# Changing a minibinder against a SnoaL-like domain

The binder covers a helical stretch of the target that mixes aromatic, aliphatic and positively charged side chains, along with neighbouring strands and loops. The target is a SnoaL-like domain-containing protein from the Terrabacteria group, and the minibinder has 81 residues. All structures and shifts in binding described here are computational predictions, not laboratory observations.

Target sequence: MTALDTITRYYDGCSTGDVELMVSTLDADVVHWFLAPNPGSAAVRGGEHLARYWRKVQAMIDARWVVDHCLAGDGEAVIEWTMYWTADGARVATRGAEWFTFSTDGLISEIRSYYQQRPETTELDGFPYAGRGYSVSG

Starting binder: MKLEIEVVRENGEIYAIVKNLETGETKEYGLPISQFVPKKKPEKKVTVIVELEEPIEFNEESLSEFDEILLDIVDEHGFLN

Backbone model:
Amino acid sequence: MTALDTITRYYDGCSTGDVELMVSTLDADVVHWFLAPNPGSAAVRGGEHLARYWRKVQAMIDARWVVDHCLAGDGEAVIEWTMYWTADGARVATRGAEWFTFSTDGLISEIRSYYQQRPETTELDGFPYAGRGYSVSG
Amino acid sequence: MKLEIEVVRENGEIYAIVKNLETGETKEYGLPISQFVPKKKPEKKVTVIVELEEPIEFNEESLSEFDEILLDIVDEHGFLN
Repeated sequence: MTALDTITRYYDGCSTGDVELMVSTLDADVVHWFLAPNPGSAAVRGGEHLARYWRKVQAMIDARWVVDHCLAGDGEAVIEWTMYWTADGARVATRGAEWFTFSTDGLISEIRSYYQQRPETTELDGFPYAGRGYSVSG
Repeated sequence: MKLEIEVVRENGEIYAIVKNLETGETKEYGLPISQFVPKKKPEKKVTVIVELEEPIEFNEESLSEFDEILLDIVDEHGFLN
């Protein structure tokens, strides 16, 4: 199972609220770090806690994550994602990047999340998303 | 364990003030869900009483254990609307 396969299963779990699927990809002691400023929230720790956290988030905003690009090697991976979610009845896209590390058993052991909170857009100015194979709807 | 939880939305942020009614201990928790709240939504405050069968310690390690409770309140009371 490749790093990309594991990450894809993780995001499939996040996108469907499937706690068992998410837990199957996560080290029991996984830590998910959030990019500051993040008002008062600490990192989310533990595979079951992280999975339950995302299930709740997914249900609240109808979120779906798509992995657009992945680079992996030496027990690490970095991906670009697009998260599609519902704000005030409208479907919106948020783009970001996440850095993954893996346990010796190939489970996700750390996630470092990099995206701007509350910008008017999270897109790169002038970047040709569709022409480069990134998702543009979801 | 008996908690008084005040959830606040102001200036596009959602946070909670959690008080243990048995000990008086109080902690403030922010939620990363705040990035999904448009900045111009009006202020909103809700106070609820929650009773838990199992106690949760008020420390840095317990922050993630409150996430589900706090997110349930956020969802149930329409803080993203």

At the start, the binder's first helix meets target residues including Phe34, Met60, Trp85 and Tyr115. Its second helix lies along the target's Arg52, Tyr53, Lys56 and Met60. Every change is made to the binder, and each design is built from and compared with the best design so far.

## Design 1: Leu80→Ile

Binder Leu80, in a loop, rests against target Met60. Does the isoleucine variant gain or lose affinity?

Result: Neither; predicted affinity is conserved, and leucine stays. Ile80 only grazes target Ile61 and Asp88, while binder Asn81 gains hydrogen bonds to the target backbone, which may compensate.

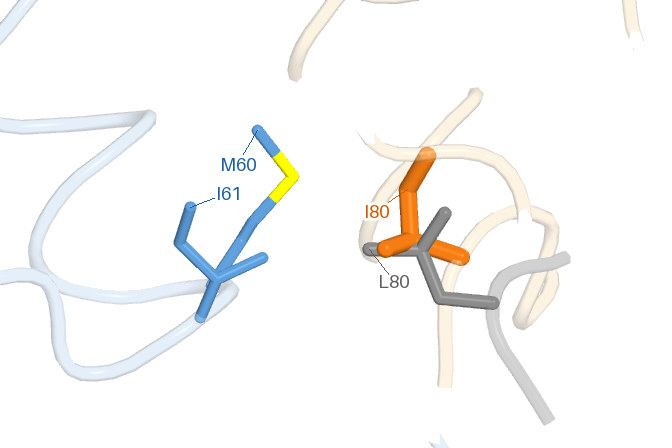
Leu80→Ile near target Met60 and Ile61, with the old side chain gray, the new one orange and target residues blue. The close-ups each come from a single predicted structure, whose polar contacts are dashed; some don't hold up in repeat predictions, and the text doesn't count them.

## Design 2: Glu65→Ser

Binder Glu65, in the second helix, only brushes target His49. If we introduce serine, should we expect improvement?

Result: No, expect no meaningful change, so glutamate remains. Serine's contact is just as faint, suggesting that this position contributes little.

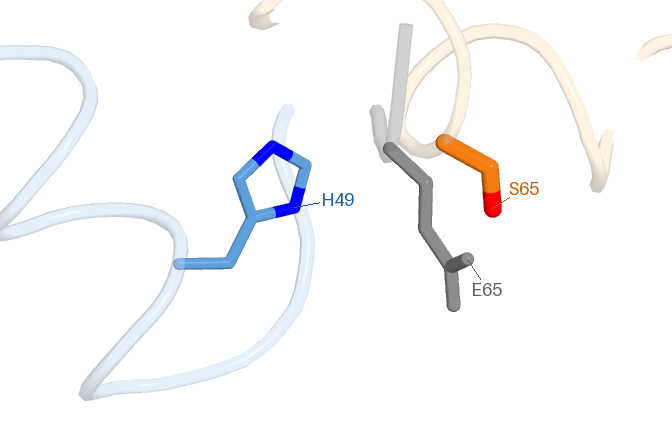
Glu65→Ser beside target His49.

## Design 3: Gln35→Lys

Binder Gln35, in the first helix, lies against target Tyr115 and Gln117 and hydrogen-bonds to the tyrosine. Does lysine weaken binding?

Result: No, predicted binding looks unaffected, and glutamine stays. Lysine loses the hydrogen bond and the Gln117 contact but still leans on Tyr115, which may be enough in this setting.

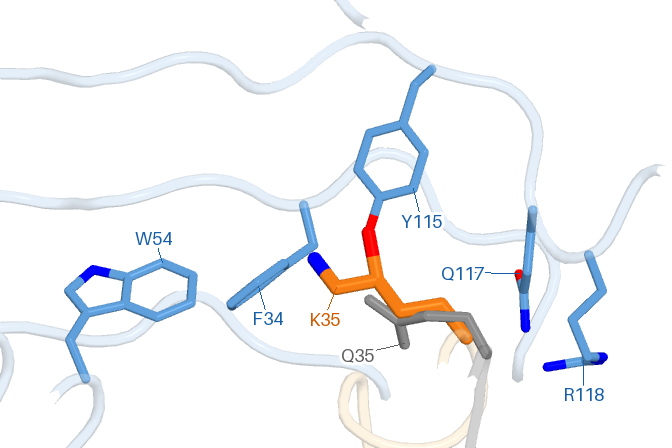
Gln35→Lys with target Tyr115, Gln117 and Arg118.

## Design 4: Gln35→Met

The same glutamine, with its bond to target Tyr115, now becomes methionine. Does this strengthen or weaken the complex?

Result: It does neither in the model, and the change is set aside. Like lysine, methionine retains only the packing against Tyr115. A flexible, unbranched chain seems an adequate substitute here.

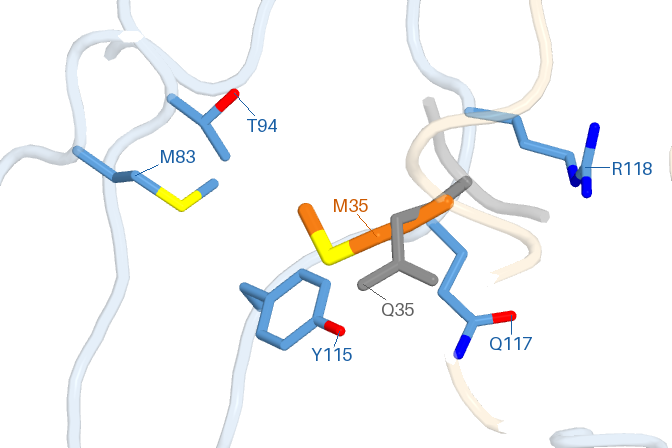
Gln35→Met with target Met83, Tyr115 and Gln117.

## Design 5: Asp67→Glu + Glu68→Tyr + Leu71→Asn

In the binder's second helix, Asp67 touches target Tyr53, Glu68 forms a salt bridge with target Arg52, and Leu71 sits among target Tyr53, Lys56 and Met60. Could these changes give a tighter hold?

Result: No, a looser hold is predicted, and the starting design stands. The binder cannot be placed reliably, so its new contacts are unknown. Polar asparagine may suit leucine's greasy site poorly, but no single change can be blamed.

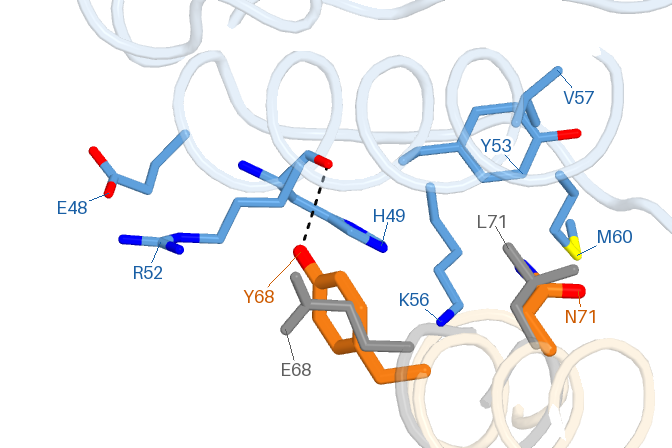
Glu68→Tyr and Leu71→Asn with target Arg52, Tyr53, Lys56 and Met60.

## Design 6: Leu63→Ile

Binder Leu63, in the second helix, just reaches target Ala42. Does isoleucine weaken or strengthen the grip?

Result: Neither; the computed grip is essentially unchanged, and leucine is retained. Isoleucine also skims Ala42, so the position of the branch probably matters little.

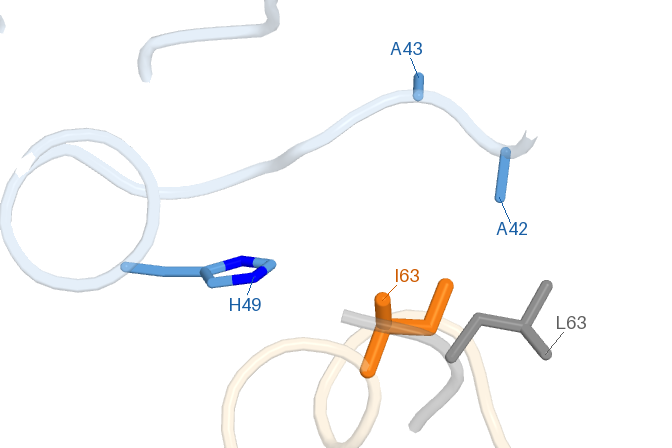
Leu63→Ile near target Ala42, Ala43 and His49.

## Design 7: Pro32→Phe

Binder Pro32, in the first helix, contacts target Phe34 and Tyr53. Does the phenylalanine variant gain or lose affinity?

Result: It gains predicted affinity and becomes the best design so far. Phe32 keeps both contacts and adds target Trp54, Val57 and Tyr115. Its ring probably fills a largely aromatic pocket that proline is too small to occupy, burying more nonpolar surface.

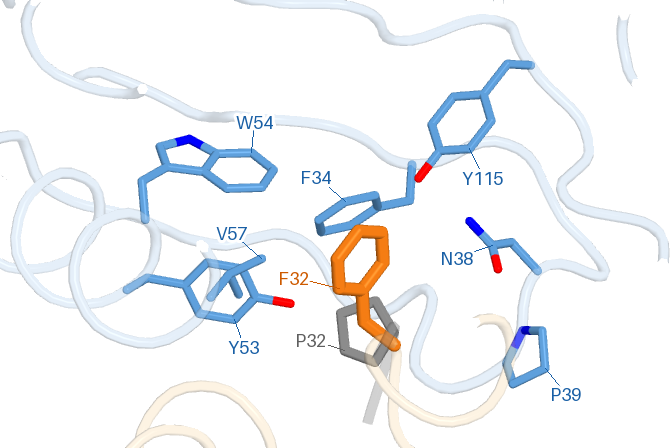
Pro32→Phe among target Phe34, Tyr53, Trp54, Val57 and Tyr115.

## Design 8: Leu71→Val

Binder Leu71 spans target Tyr53, Lys56 and Met60. If we introduce valine, should the binder improve?

Result: No, expect a decline, so leucine stays. Valine still meets Lys56 and Met60 but loses Tyr53. It is probably too short, and its branch next to the backbone is also less favorable in a helix.

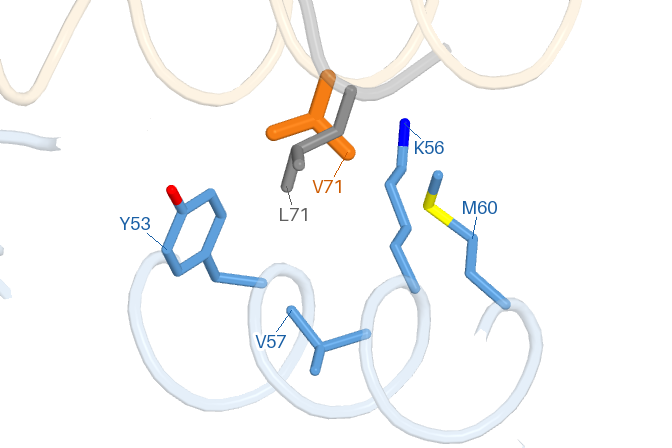
Leu71→Val with target Tyr53, Lys56 and Met60.

## Design 9: Glu68→Ala

Binder Glu68 now lies against target His49, Arg52 and Lys56, pairing its charge with the arginine. Does alanine weaken binding?

Result: Yes, it is predicted to, and alanine is dropped. Ala68 makes no lasting contact with the target. Packing and salt bridge vanish together, so either loss could be responsible.

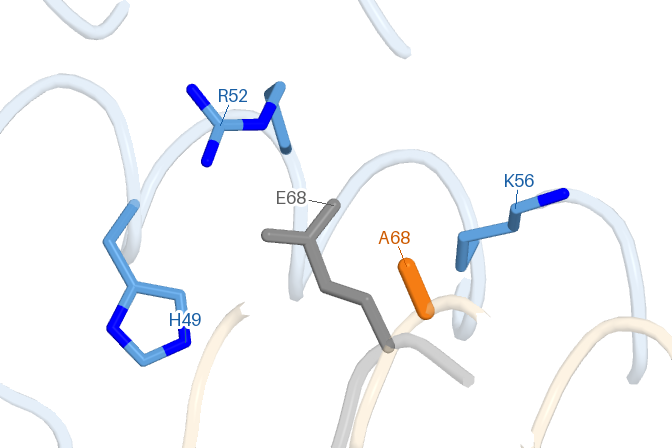
Glu68→Ala with target His49, Arg52 and Lys56.

## Design 10: Phe32→Trp + Ile33→Trp + Asp72→Arg

Binder Phe32 occupies the aromatic pocket, its neighbour Ile33 touches target Met60, and Asp72 in the second helix forms a salt bridge with target Lys56. Do these changes strengthen or weaken the complex?

Result: They weaken it greatly in the model, and none is kept. No dependable binding arrangement emerges. Two tryptophans may crowd the interface, and arginine may repel Lys56, but these effects cannot be separated.

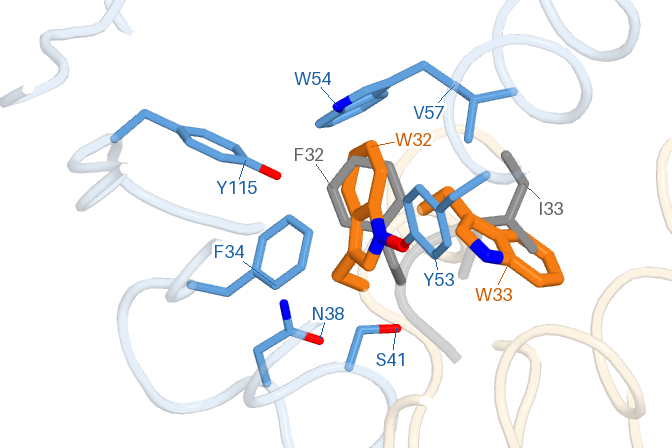
Phe32→Trp and Ile33→Trp with target Phe34, Tyr53, Trp54 and Val57.

## Design 11: Asp67→Ile + Glu68→Asp + Leu71→Val

Binder Asp67 now hydrogen-bonds to target His49 and, like binder Leu71, touches target Tyr53. Binder Glu68 pairs with target Arg52. Could this combination tighten the hold?

Result: No, the predicted hold is far looser, and the changes are discarded. The binder's placement is too uncertain to read contacts. Val71 is already unfavorable alone; removing a hydrogen-bonding group and shortening position 68 may add to the cost.

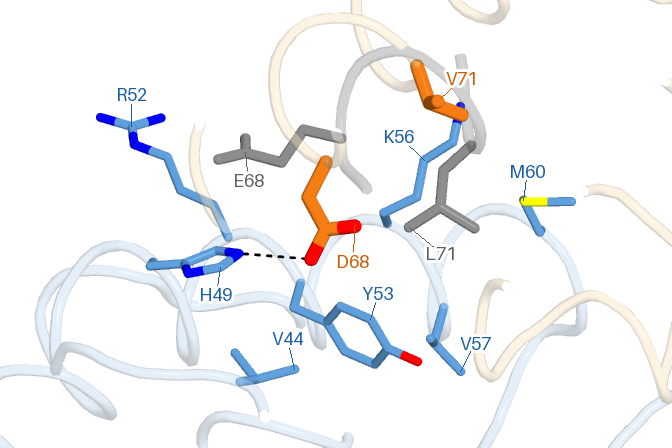
Glu68→Asp and Leu71→Val with target His49, Arg52, Tyr53 and Lys56.

## Design 12: Gly30→Ala + Lys39→Arg + Glu68→Phe

Binder Gly30, in the third strand, grazes target Pro39 and Gly40. Binder Lys39, in a loop, has no stable partner, while Glu68 meets target His49, Arg52 and Lys56. Do these changes weaken or strengthen the grip?

Result: They strengthen the computed grip, and all three are carried forward. Ala30 rests on target Pro39, and Phe68 covers target His49, Arg52 and Tyr53. Arg39 approaches the like-charged target Arg118, and binder Asp75 gains a salt bridge to target Lys56. Added packing plausibly outweighs the lost Arg52 salt bridge, though no one change can take the credit.

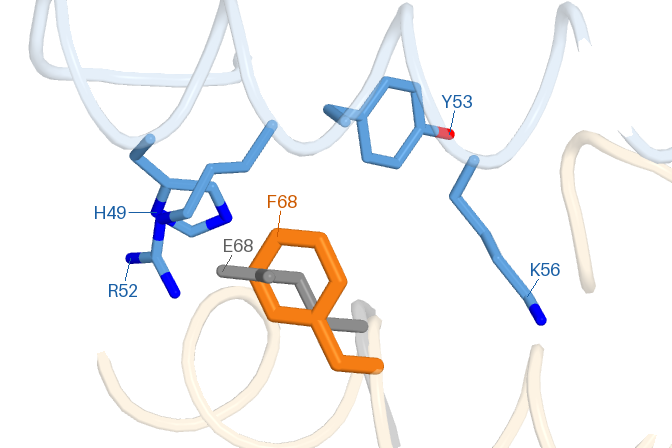
Glu68→Phe with target His49, Arg52, Tyr53 and Lys56.

## Design 13: Gln35→Leu

Binder Gln35 still hydrogen-bonds to target Tyr115 and touches target Gln117. Does the leucine variant gain or lose affinity?

Result: It loses a great deal of predicted affinity, so glutamine stays. Leucine contacts both residues without the hydrogen bond, and binder Phe32 trades target Val57 for Tyr115. Lysine and methionine lose that bond harmlessly in the starting design, so leucine's branched shape, or the presence of Phe32, may make the difference.

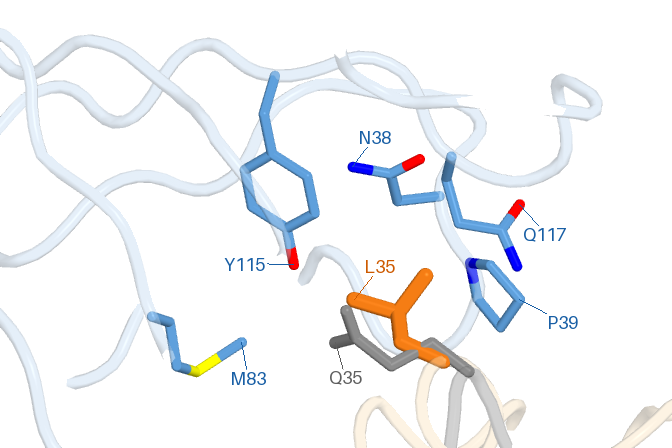
Gln35→Leu with target Met83, Tyr115 and Gln117.

## Design 14: Glu13→Val

Binder Glu13, in the second strand, lightly brushes target Arg118. With valine there, should we expect improvement?

Result: No, expect a decline; glutamate is retained. Valine finds no consistent partner, and binder Phe32 loses target Val57. A long-range attraction to Arg118 may be lost, but the contacts offer no clear explanation.

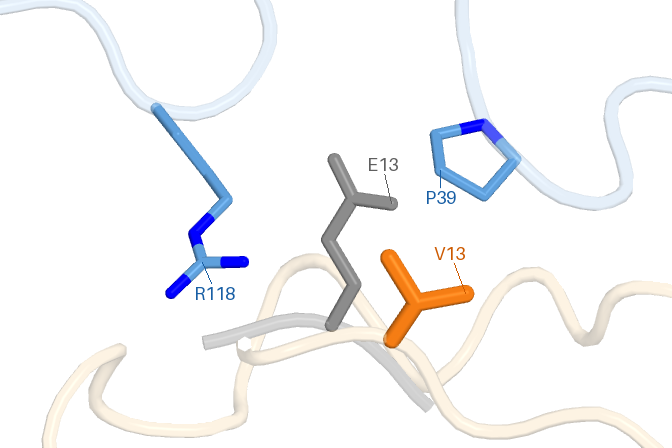
Glu13→Val near target Pro39 and Arg118.

## Design 15: Leu31→Met

Binder Leu31, in the loop before the first helix, skims target Pro39 and Gly40. Does methionine weaken binding?

Result: No, modelled binding looks unaffected, and leucine remains. Methionine makes the same marginal contacts, so neither side chain seems to matter much to the target.

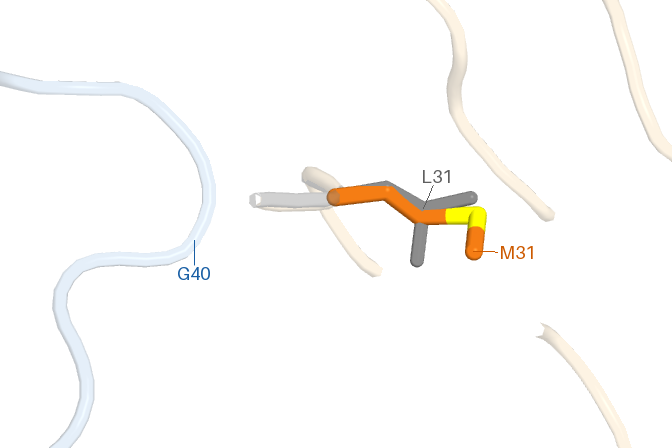
Leu31→Met beside target Gly40.

## Design 16: Phe68→Met

Binder Phe68 lies across target His49, Arg52 and Tyr53. Could methionine give a tighter hold?

Result: Yes, a tighter hold is predicted, making this the best design so far. Met68 keeps Arg52 and Tyr53 and exchanges His49 for target Lys56, although binder Leu71 loses target Met60. A flexible chain may fit the hydrocarbon stems of arginine and lysine better than a rigid ring does.

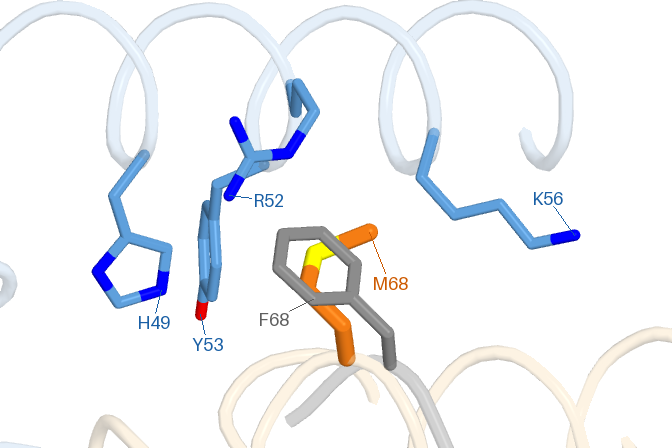
Phe68→Met with target His49, Arg52, Tyr53 and Lys56.

## Design 17: Gln35→Leu

With Met68 in place, binder Gln35 keeps its contacts with target Tyr115 and Gln117 and has a backbone hydrogen bond to target Arg118. Does leucine strengthen or weaken this complex?

Result: It weakens the modelled complex and is not adopted. Leucine touches target Asn38, Pro39, Tyr115 and Gln117, but both hydrogen bonds disappear, and binder Phe32 again loses target Val57. The wider packing apparently cannot make up for those losses.

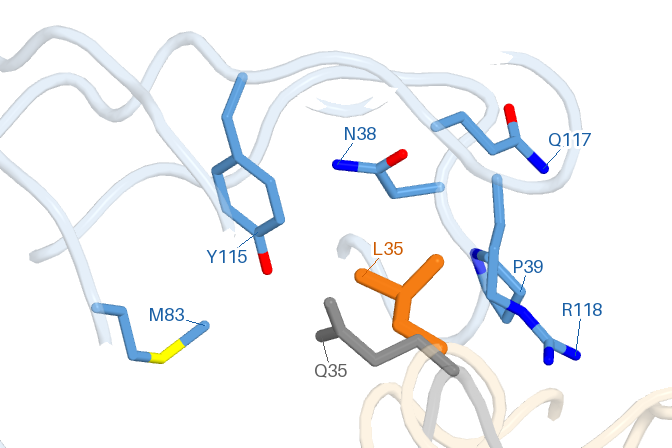
Gln35→Leu with target Asn38, Pro39, Tyr115, Gln117 and Arg118.

## Design 18: Glu13→Val + Gln35→Leu + Met68→Phe

Binder Glu13 now has no persistent target contact, Gln35 bonds to target Tyr115 and Arg118, and Met68 meets target Arg52, Tyr53 and Lys56. Do these changes together weaken or strengthen the grip?

Result: They sharply weaken the predicted grip, and none is kept. Val13 reaches target Pro39, but Leu35 lacks the hydrogen bonds, Phe68 swaps Lys56 for target His49, and binder Phe32 loses target Val57. Each new residue also fares worse in a single-change comparison, so the costs probably accumulate.

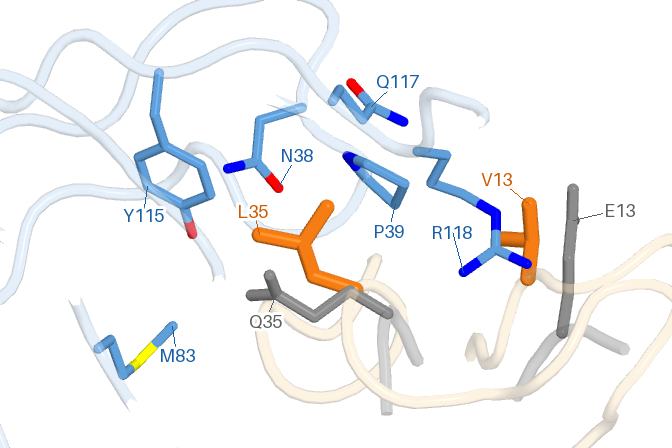
Gln35→Leu and Glu13→Val with target Pro39, Tyr115, Gln117 and Arg118.

## What this target wants from a binder

The best design overall is Design 16, carrying Gly30→Ala + Pro32→Phe + Lys39→Arg + Glu68→Met. It is predicted to bind far better than the start, and its interface is modelled with confidence.

Final binder: MKLEIEVVRENGEIYAIVKNLETGETKEYALFISQFVPRKKPEKKVTVIVELEEPIEFNEESLSEFDMILLDIVDEHGFLN

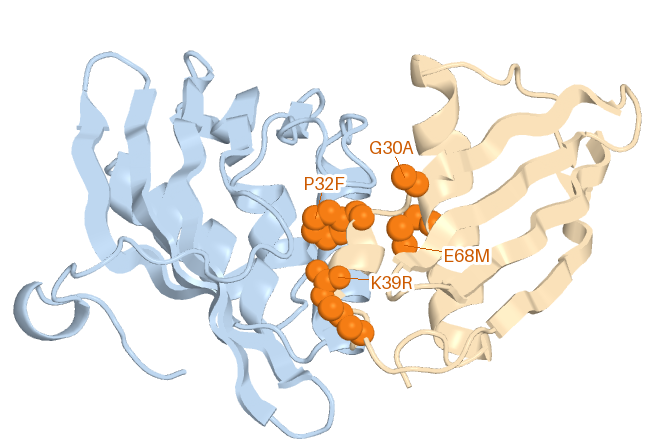
The whole final complex, with the target pale blue, the binder pale orange and side chains that differ from the start as orange spheres.

In the binder's first helix, the predictions favor phenylalanine at 32, against target Phe34, Tyr53, Trp54 and Val57. They also favor keeping glutamine at 35 beside target Tyr115; lysine and methionine are tolerated, but are tested only alongside Pro32. Binder Ile33 and Phe36 extend the nonpolar contact, the latter to target Ile61, Met83 and Trp85, though neither is varied alone.

In the second helix, they favor nonpolar side chains long enough to reach target Tyr53 and Lys56: methionine at 68 and leucine at 71. Around these, binder Asp67 hydrogen-bonds to target His49, and binder Asp72 and Asp75 pair with target Lys56. The separate value of these aspartates, like that of Ala30 and Arg39, is untested. The changes tried at binder positions 31, 63, 65 and 80 make little difference.

The predictions argue against leucine at 35, alanine at 68, and valine at 13 or 71. They also disfavor both combinations that alter 67, 68 and 71 at once, and tryptophans at 32 and 33 together with arginine at 72.